Reading a nanobody interface, one step at a time

A tyrosine stands on a helix beside another tyrosine, near a glycine-rich loop. It marks the site studied here on the DUF4375 domain-containing protein from Flavobacteriaceae, and the binder is a nanobody of 120 residues. Every structure and binding outcome below is computed, not measured.

The target sequence is: MENLISKALKKEQNAIIEITKFPDGGAAGYYDLGYILTQIIYRIGENDFYKILKEIPKSERNGFEELIAVGLEYGDNDYNGEMDNKRIETEFPKLFEILNK

The starting nanobody is: QVQLQESGGGLVQPGGSLRLSCAASGSIFRIFIMGWYRQAPGKQREQVATITKYGRTNYADSVKGRFTISRDNAKNTVYLQMNSLKPEDTAVYYCNADRPISYRYTEESWGQGTQVTVSS

Modelled complex:
Amino acid sequence: MENLISKALKKEQNAIIEITKFPDGGAAGYYDLGYILTQIIYRIGENDFYKILKEIPKSERNGFEELIAVGLEYGDNDYNGEMDNKRIETEFPKLFEILNK
Amino acid sequence: QVQLQESGGGLVQPGGSLRLSCAASGSIFRIFIMGWYRQAPGKQREQVATITKYGRTNYADSVKGRFTISRDNAKNTVYLQMNSLKPEDTAVYYCNADRPISYRYTEESWGQGTQVTVSS
């Protein structure tokens, strides 16, 4: 996982796809996977993530919206010790649009 | 705290069907995942099926294609449609709910269980 995160932060498309397919191991692993994905989006920025996502075939985009939604609602992306409670529609509107087109 | 109430268990013949229901009450805000577990006498409790509030499901291999989990978020109720029942499905079925309290901390809640018996 650490190697995949490093590559994803360098905007490598295949690493981002592999993260969305990573075995989650159940409920707790699913929370962590969503959080990892939103951390990557915040670090590289929505616009750069959008450019990567545009190049990913629609057939490979399954699970992206769900994991982003999990990370925004249940993650701690501002490091205040609390869940973010944010919505993809408002926080990442460009990603929401392309994932629902 | 979350309280869970199961219903729909009973006695059926092999090949029959049952539908289990579980209603959540109490501190039901943000229940992320609900599911069904089962425990046969002398065995460990095992996961049968789970469903997230976004609709992602997981099934034990032994029930794939025969059982369907579904969820009504407005009612905070989870259902297990059990088809093509076999004697090996005989167990007490427990409803389970998990809600996050803070990042990495969750509250897990269990129902009392409902008996499912598959016998000729």

Residues are numbered sequentially along each chain, not by an antibody scheme. Each step mutates the binder and is compared with the parent sequence, the best design so far.

Is predicted binding up, down or flat with Tyr54Asp/Pro100Glu? Down, and the parent sequence stays. In the parent, Tyr54 of CDR2 lies against the target's Glu66, Ala69 and Val70 and hydrogen bonds to Glu73, while Pro100 of CDR3 rests on the target's Tyr74 and Met83. The variant cannot be placed reliably. Both mutations add negative charge to an acidic neighborhood, so repulsion is plausible, though neither can be blamed alone.

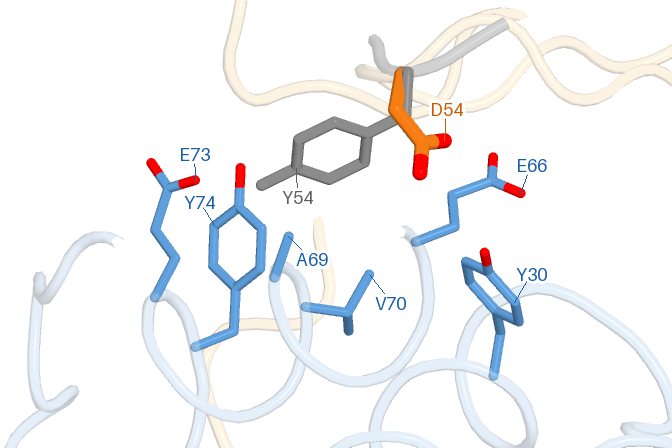
Tyr54Asp is overlaid on the parent's pose near target Glu66, Val70 and Glu73, with the old side chain gray, the new one orange and target residues blue. The close-ups each come from a single predicted structure, whose polar contacts are dashed; the text goes by what most predictions agree on, which may be fewer bonds.

What would you expect from Ser102Leu/Thr106Pro? Expect weaker binding, and no change of parent. In CDR3, Ser102 only grazes the target's Gly81 and Met83, and Thr106 leans on the target's Tyr31. No dependable arrangement emerges for the variant. Leucine may be too bulky here, or proline may bend the loop unfavorably.

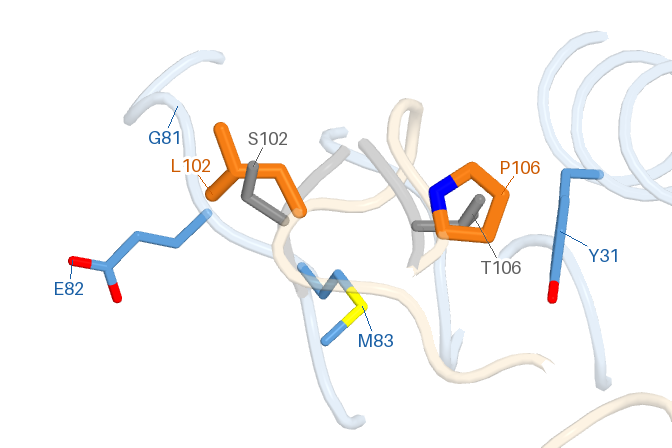
Ser102Leu/Thr106Pro is overlaid on the parent's pose beside target Tyr31, Gly81 and Met83.

Can you tell whether Ile101Gly/Tyr103Gly improves affinity? No, predicted affinity drops, so the pair is set aside. The binder's Ile101 hardly reaches the target's Met83, but its Tyr103 settles against target Tyr35, Gly75 and Asp76. The variant's position is uncertain. Glycines remove that packing surface and probably loosen CDR3 as well.

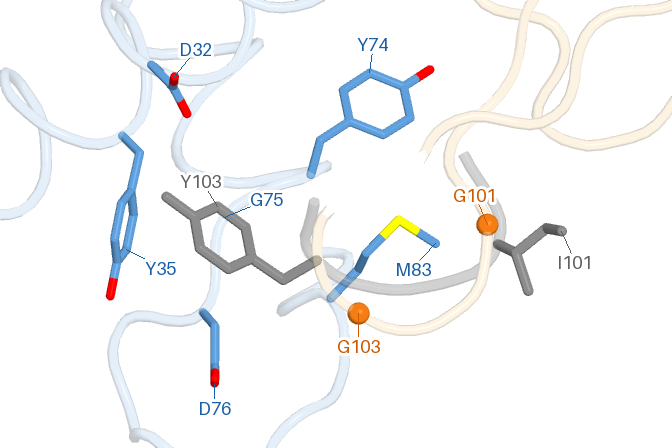
Ile101Gly/Tyr103Gly is overlaid on the parent's pose with target Tyr35, Gly75, Asp76 and Met83.

Does Phe32Leu/Tyr103Glu damage binding? It does; modelled binding suffers and the parent stands. Phe32 in CDR1 sits among the target's Tyr30, Tyr31, Val70 and Tyr74. The variant has no convincing fit to inspect. Leucine keeps position 32 hydrophobic, whereas glutamate at 103 would bring a negative charge near the target's Asp76. That is a possible liability, but the pair does not separate the effects.

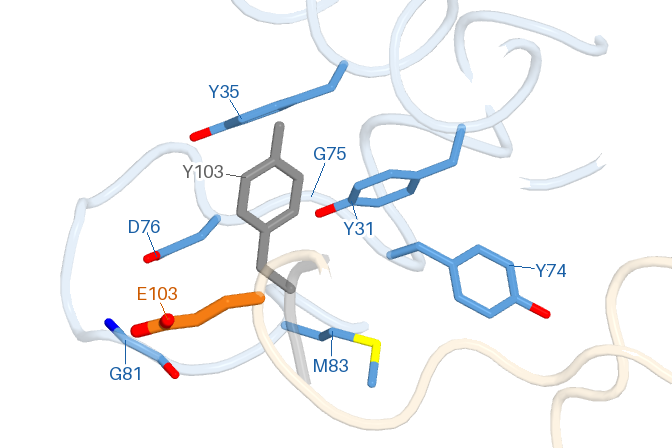
Tyr103Glu is shown with target Tyr35, Gly75 and Asp76.

Does Phe32Tyr/Arg104Asn leave binding intact? No, it is predicted to impair binding and is dropped. Tyrosine adds a hydroxyl to a ring already surrounded by the target's tyrosines and Val70, where room may be short. Asparagine removes the charge of CDR3's Arg104, which just brushes the target's Asp32. With the variant's placement unresolved, either could be responsible.

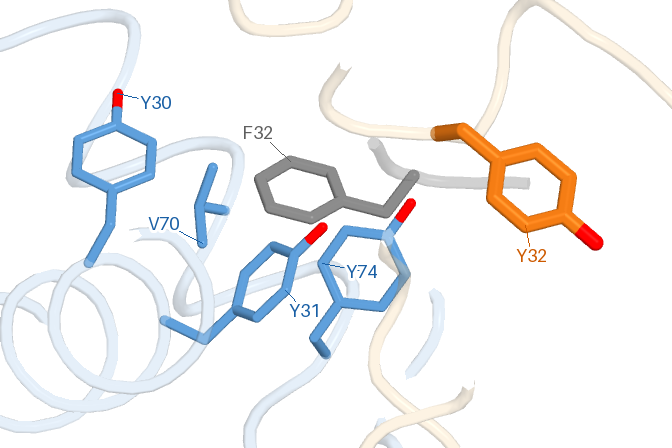
Phe32Tyr is shown among target Tyr30, Tyr31, Val70 and Tyr74.

Could Arg30Tyr/Tyr103Asn give a tighter hold? No, the computed hold is looser, and the parent remains. Arg30 in CDR1 hydrogen bonds to the target's Asn85, and tyrosine may not reproduce that reach. Asparagine at 103 offers much less surface to the target's Tyr35 than a ring does. Both are inferences, since the variant finds no trustworthy position.

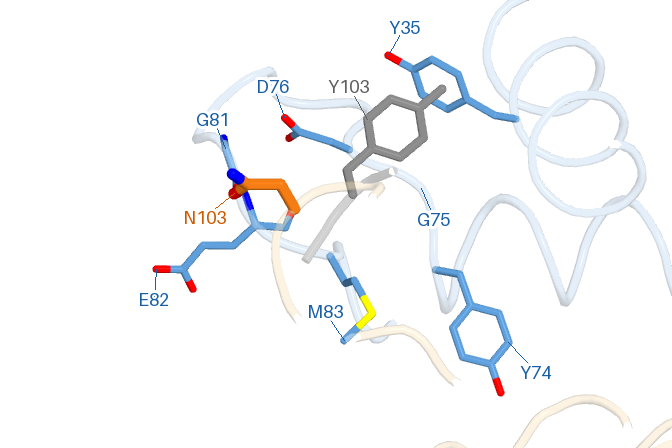
Tyr103Asn is shown near target Tyr35, Gly75 and Asp76.

Up, down or flat for Tyr103Asn/Thr106Phe? The prediction is down, so neither mutation is kept. The binder again gives up the ring at 103, and now gains one where Thr106 meets the target's Tyr31. How the variant would sit is unclear. The new ring evidently does not rescue Tyr103Asn, and might itself crowd the site.

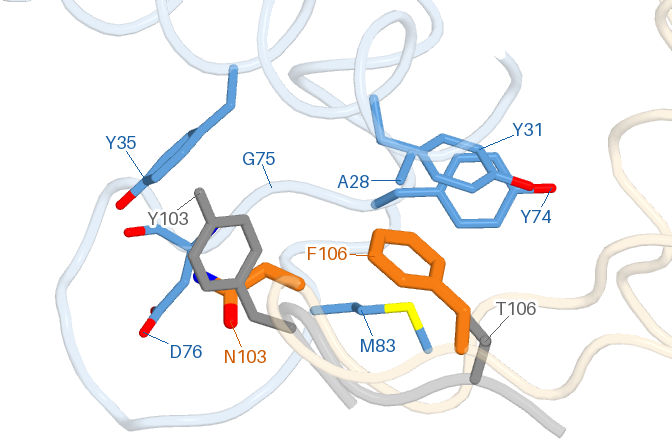
Tyr103Asn/Thr106Phe is shown with target Tyr31, Tyr35, Gly75 and Asp76.

What would you expect from Ser102Phe alone? Weaker binding is predicted, and serine stays. The serine's contact with the target's Gly81 and Met83 is faint, yet replacing it is enough to leave the complex poorly defined. A light contact need not mean spare room: this part of CDR3 probably cannot accommodate bulk, which would also fit the leucine variant.

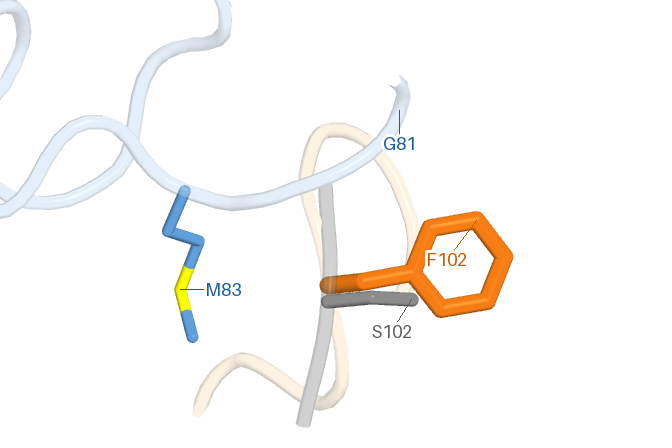
Ser102Phe is shown beside target Gly81 and Met83.

Would you say Tyr54Phe improves affinity? No, predicted affinity is about steady, and the parent is retained. Phe54 still rests on the target's Glu66 but loses the hydrogen bond to Glu73 and the packing on Ala69 and Val70. Elsewhere, binder Arg30 gains contact with target Glu73, Pro100 with target Tyr31, and Tyr103 with target Glu82. The hydroxyl seems dispensable, perhaps because these shifts compensate.

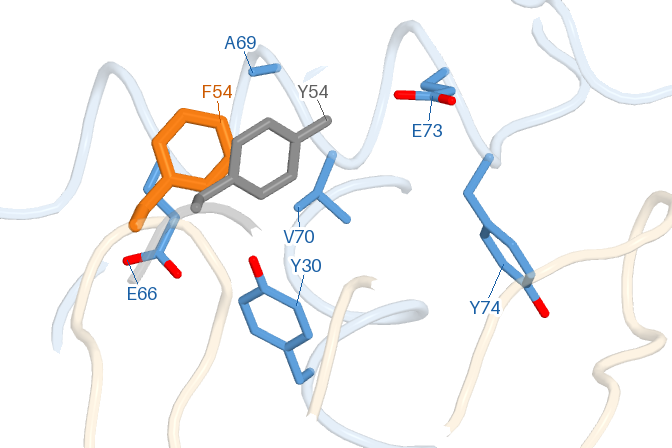
Tyr54Phe is shown with target Glu66, Ala69, Val70 and Glu73.

Does Tyr103Pro/Arg104Gln damage binding? It does in the prediction, so the parent is unchanged. Proline takes away the ring lying on the target's Tyr35, Gly75 and Asp76 and constrains the backbone, while glutamine removes the positive charge near the target's Asp32. The variant has no clear seat on the target, and both losses may contribute.

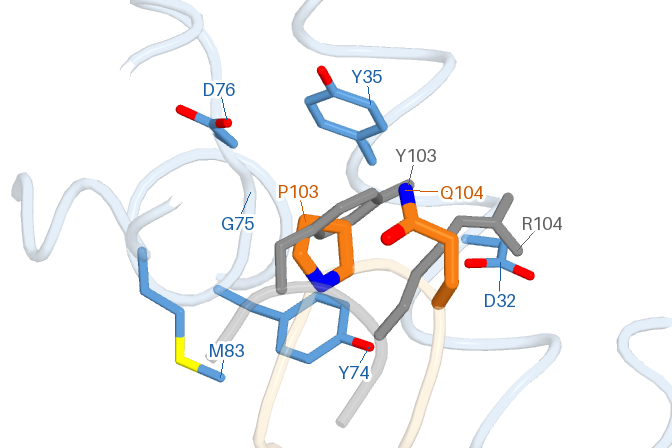
Tyr103Pro/Arg104Gln is shown near target Asp32, Tyr35, Gly75 and Asp76.

Does Ser102Gly/Tyr103Phe leave binding intact? Yes, and it improves predicted binding, becoming the parent sequence. Gly102 only skims the target's Tyr74 and Met83. Phe103 keeps the contacts with target Tyr35, Gly75 and Asp76 and adds Tyr74 and Glu82. Glycine may let the loop turn more freely, and a ring without a hydroxyl may nestle more easily, but the credit belongs to the pair.

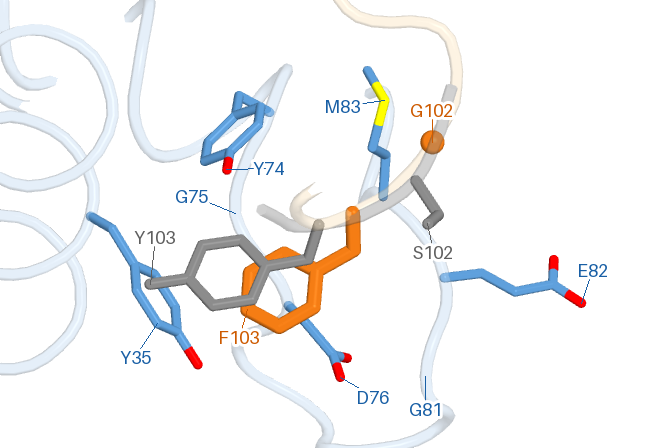
Ser102Gly/Tyr103Phe is shown with target Tyr35, Tyr74, Gly75, Asp76 and Glu82.

Could Phe32Val give a tighter hold? Yes, the modelled hold is tighter, and valine joins the parent sequence. In the parent for this step, Phe32 touches the target's Tyr31, Val70 and Glu73; Val32 instead meets Tyr30, Tyr31 and Tyr74. The binder's framework Gln47 gains a hydrogen bond to the backbone of target Gly25, and Arg104 forms a salt bridge with target Asp32. In exchange, binder Lys53 loses its salt bridge to target Glu73, Pro100 leaves target Met83, and Phe103 leaves target Tyr74.

A compact side chain probably lets the nanobody settle differently against the tyrosines. The earlier leucine is also smaller than phenylalanine, but it came with Tyr103Glu, which could have masked any benefit.

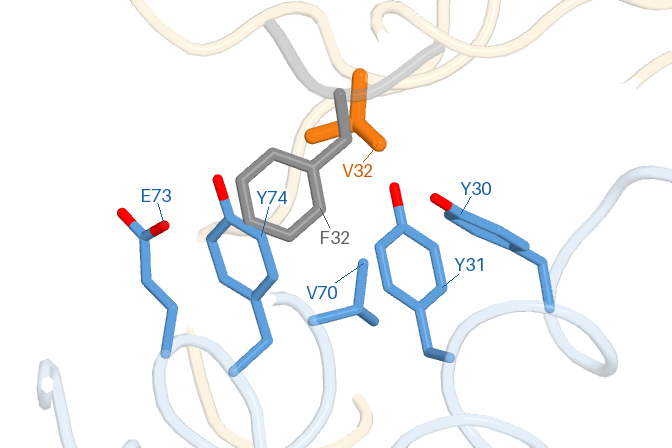
Phe32Val is shown among target Tyr30, Tyr31, Val70, Glu73 and Tyr74.

Is binding up, down or flat with Arg30Pro/Arg56His? Down, by prediction, and both arginines stay. Binder Arg30 now only brushes the target, and Pro30 makes no lasting contact. Arg56 in CDR2 does much more: it hydrogen bonds to the backbone of target Thr20 and Phe22, forms a salt bridge with Asp24, and lies along Tyr30 and Glu66. His56 manages only a backbone hydrogen bond with Glu66.

Binder Lys53 and Tyr54 re-engage target Glu73, but Val32 slips off target Tyr30, and Gln47 and Asn58 lose the target's Gly25 and Gly26. Histidine's shorter reach and weaker charge are the likelier cause, though proline's share is untested.

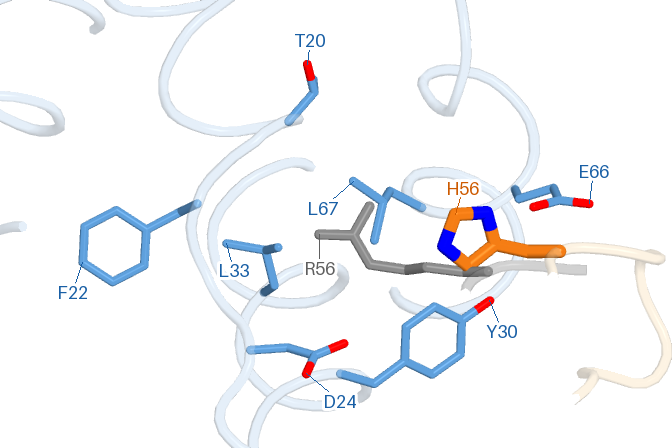
Arg56His is shown with target Thr20, Phe22, Asp24, Tyr30 and Glu66.

What would you expect from Pro100Gln/Arg104Asn? Expect much weaker binding; the pair is discarded. The parent's Pro100 fits against target Tyr31 and Tyr74, and its Arg104 pairs with target Asp32. The variant cannot be positioned with confidence. Losing a rigid nonpolar contact and a salt bridge together could explain so large a fall.

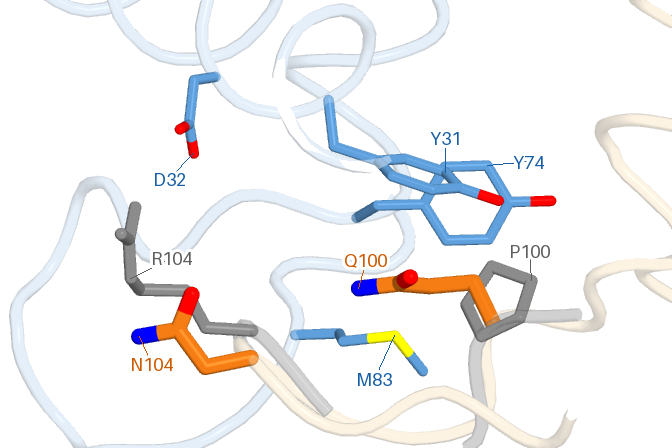
Pro100Gln/Arg104Asn is shown with target Tyr31, Asp32 and Tyr74.

Can you say whether Thr106Ser improves affinity? No, computed affinity drops, so threonine stays. Thr106 presses on the target's Tyr31, while serine, a methyl group smaller, scarcely reaches it. Binder Gln47 and Asn58 also lose their contacts with target Gly25 and Gly26. That little patch of carbon apparently helps steady the wider interface.

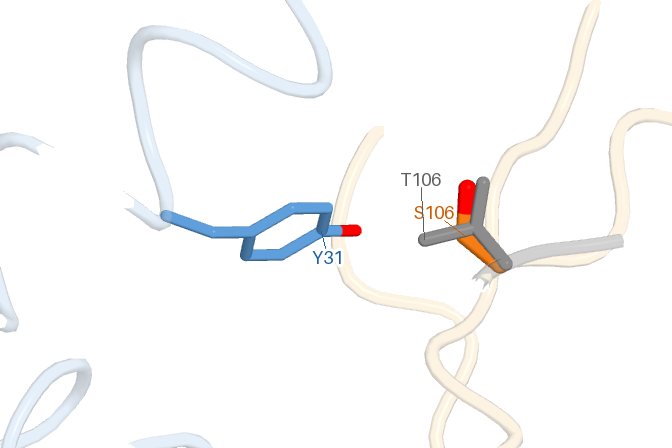
Thr106Ser is shown beside target Tyr31.

Does Arg30Phe/Pro100Ile damage binding? It does; predicted binding suffers badly and the parent stands. Arg30 lies lightly near the target's Tyr74, Met83 and Asn85, and Pro100 packs against target Tyr31 and Tyr74. The variant yields no credible complex. Isoleucine is nonpolar too, so proline's shape may be what matters, although phenylalanine at 30 could also interfere.

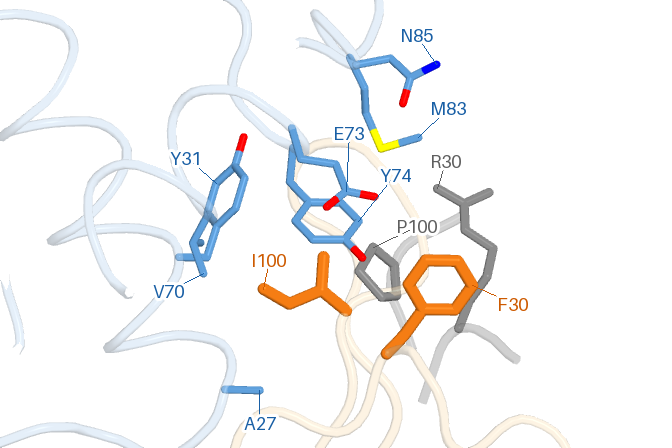
Arg30Phe/Pro100Ile is shown with target Tyr31, Tyr74, Met83 and Asn85.

Does Asp98Asn/Thr106Gln leave binding intact? Yes, and predicted binding improves, so both mutations enter the parent sequence. In CDR3, Asn98 keeps aspartate's hydrogen bond to the target's Tyr31 and now also packs against it. Gln106 rests on that tyrosine as threonine did. Shedding a negative charge may suit this acidic target, and glutamine has the reach that serine lacks, but neither mutation is tested alone.

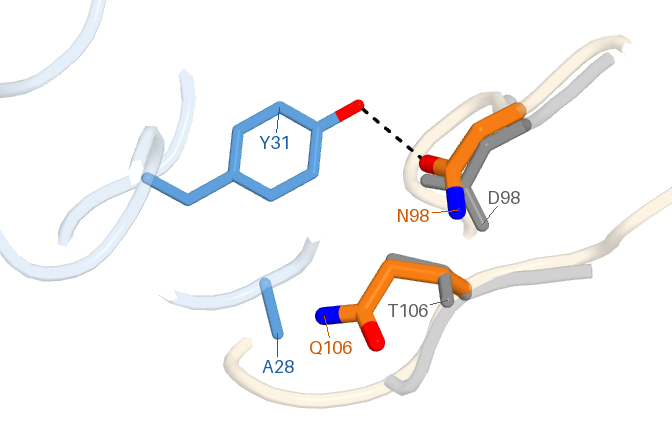
Asp98Asn/Thr106Gln is shown with target Ala28 and Tyr31.

Could Phe103Arg give a tighter hold? No, the predicted hold is looser, and phenylalanine stays. Phe103 lies against the target's Tyr35, Gly75, Asp76 and Glu82, whereas arginine leaves Tyr35 and only grazes the stretch from Tyr74 to Gly81. Binder Val32 trades target Tyr74 for Val70, Arg56 comes off target Glu66, and Lys53 and Asn58 pick up new contacts. Despite the nearby acids, this spot seems to prefer a flat ring to a positive charge.

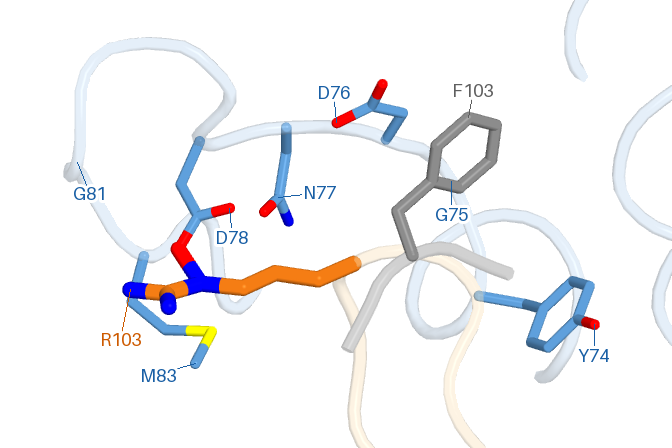
Phe103Arg is shown near target Tyr74, Gly75, Asp76, Asn77 and Asp78.

The best design carries Phe32Val/Asp98Asn/Ser102Gly/Tyr103Phe/Thr106Gln. It is predicted to bind far better than the start, though its modelled interface is only moderately certain.

Its sequence is: QVQLQESGGGLVQPGGSLRLSCAASGSIFRIVIMGWYRQAPGKQREQVATITKYGRTNYADSVKGRFTISRDNAKNTVYLQMNSLKPEDTAVYYCNANRPIGFRYQEESWGQGTQVTVSS

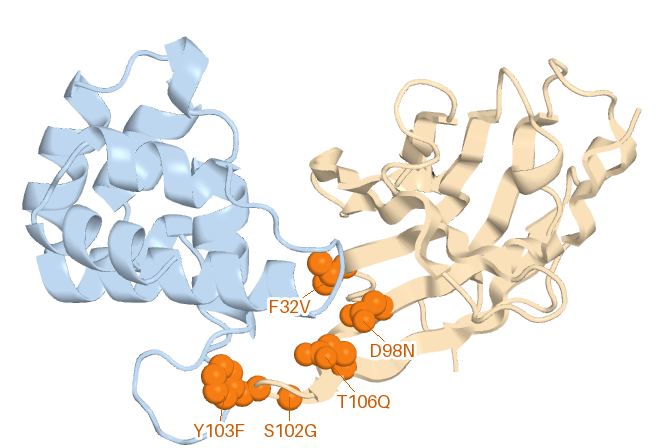
The final complex is shown with the target pale blue, the binder pale orange and the side chains that differ from the start as orange spheres.

The predictions favor a binder that gathers around the target's Tyr30, Tyr31 and Tyr74. That means a compact hydrophobic valine at binder position 32, supported by Ile33 and Pro100, with the neutral amides Asn98 and Gln106 against target Tyr31. They favor a tiny residue at 102 followed by an aromatic ring at 103 to meet target Tyr35, Gly75 and Asp76. At 54, either tyrosine or phenylalanine serves against target Glu66.

Positive charge looks useful where it has a definite partner, as binder Arg56 has in target Asp24 and binder Arg104 in target Asp32. The predictions argue against bulk at 102, a nonaromatic residue at 103 and shrinking 106 to serine. On the weaker evidence of paired mutations, they also discourage replacing Pro100, Arg56 or Arg104, or adding acidic side chains opposite this already acidic surface.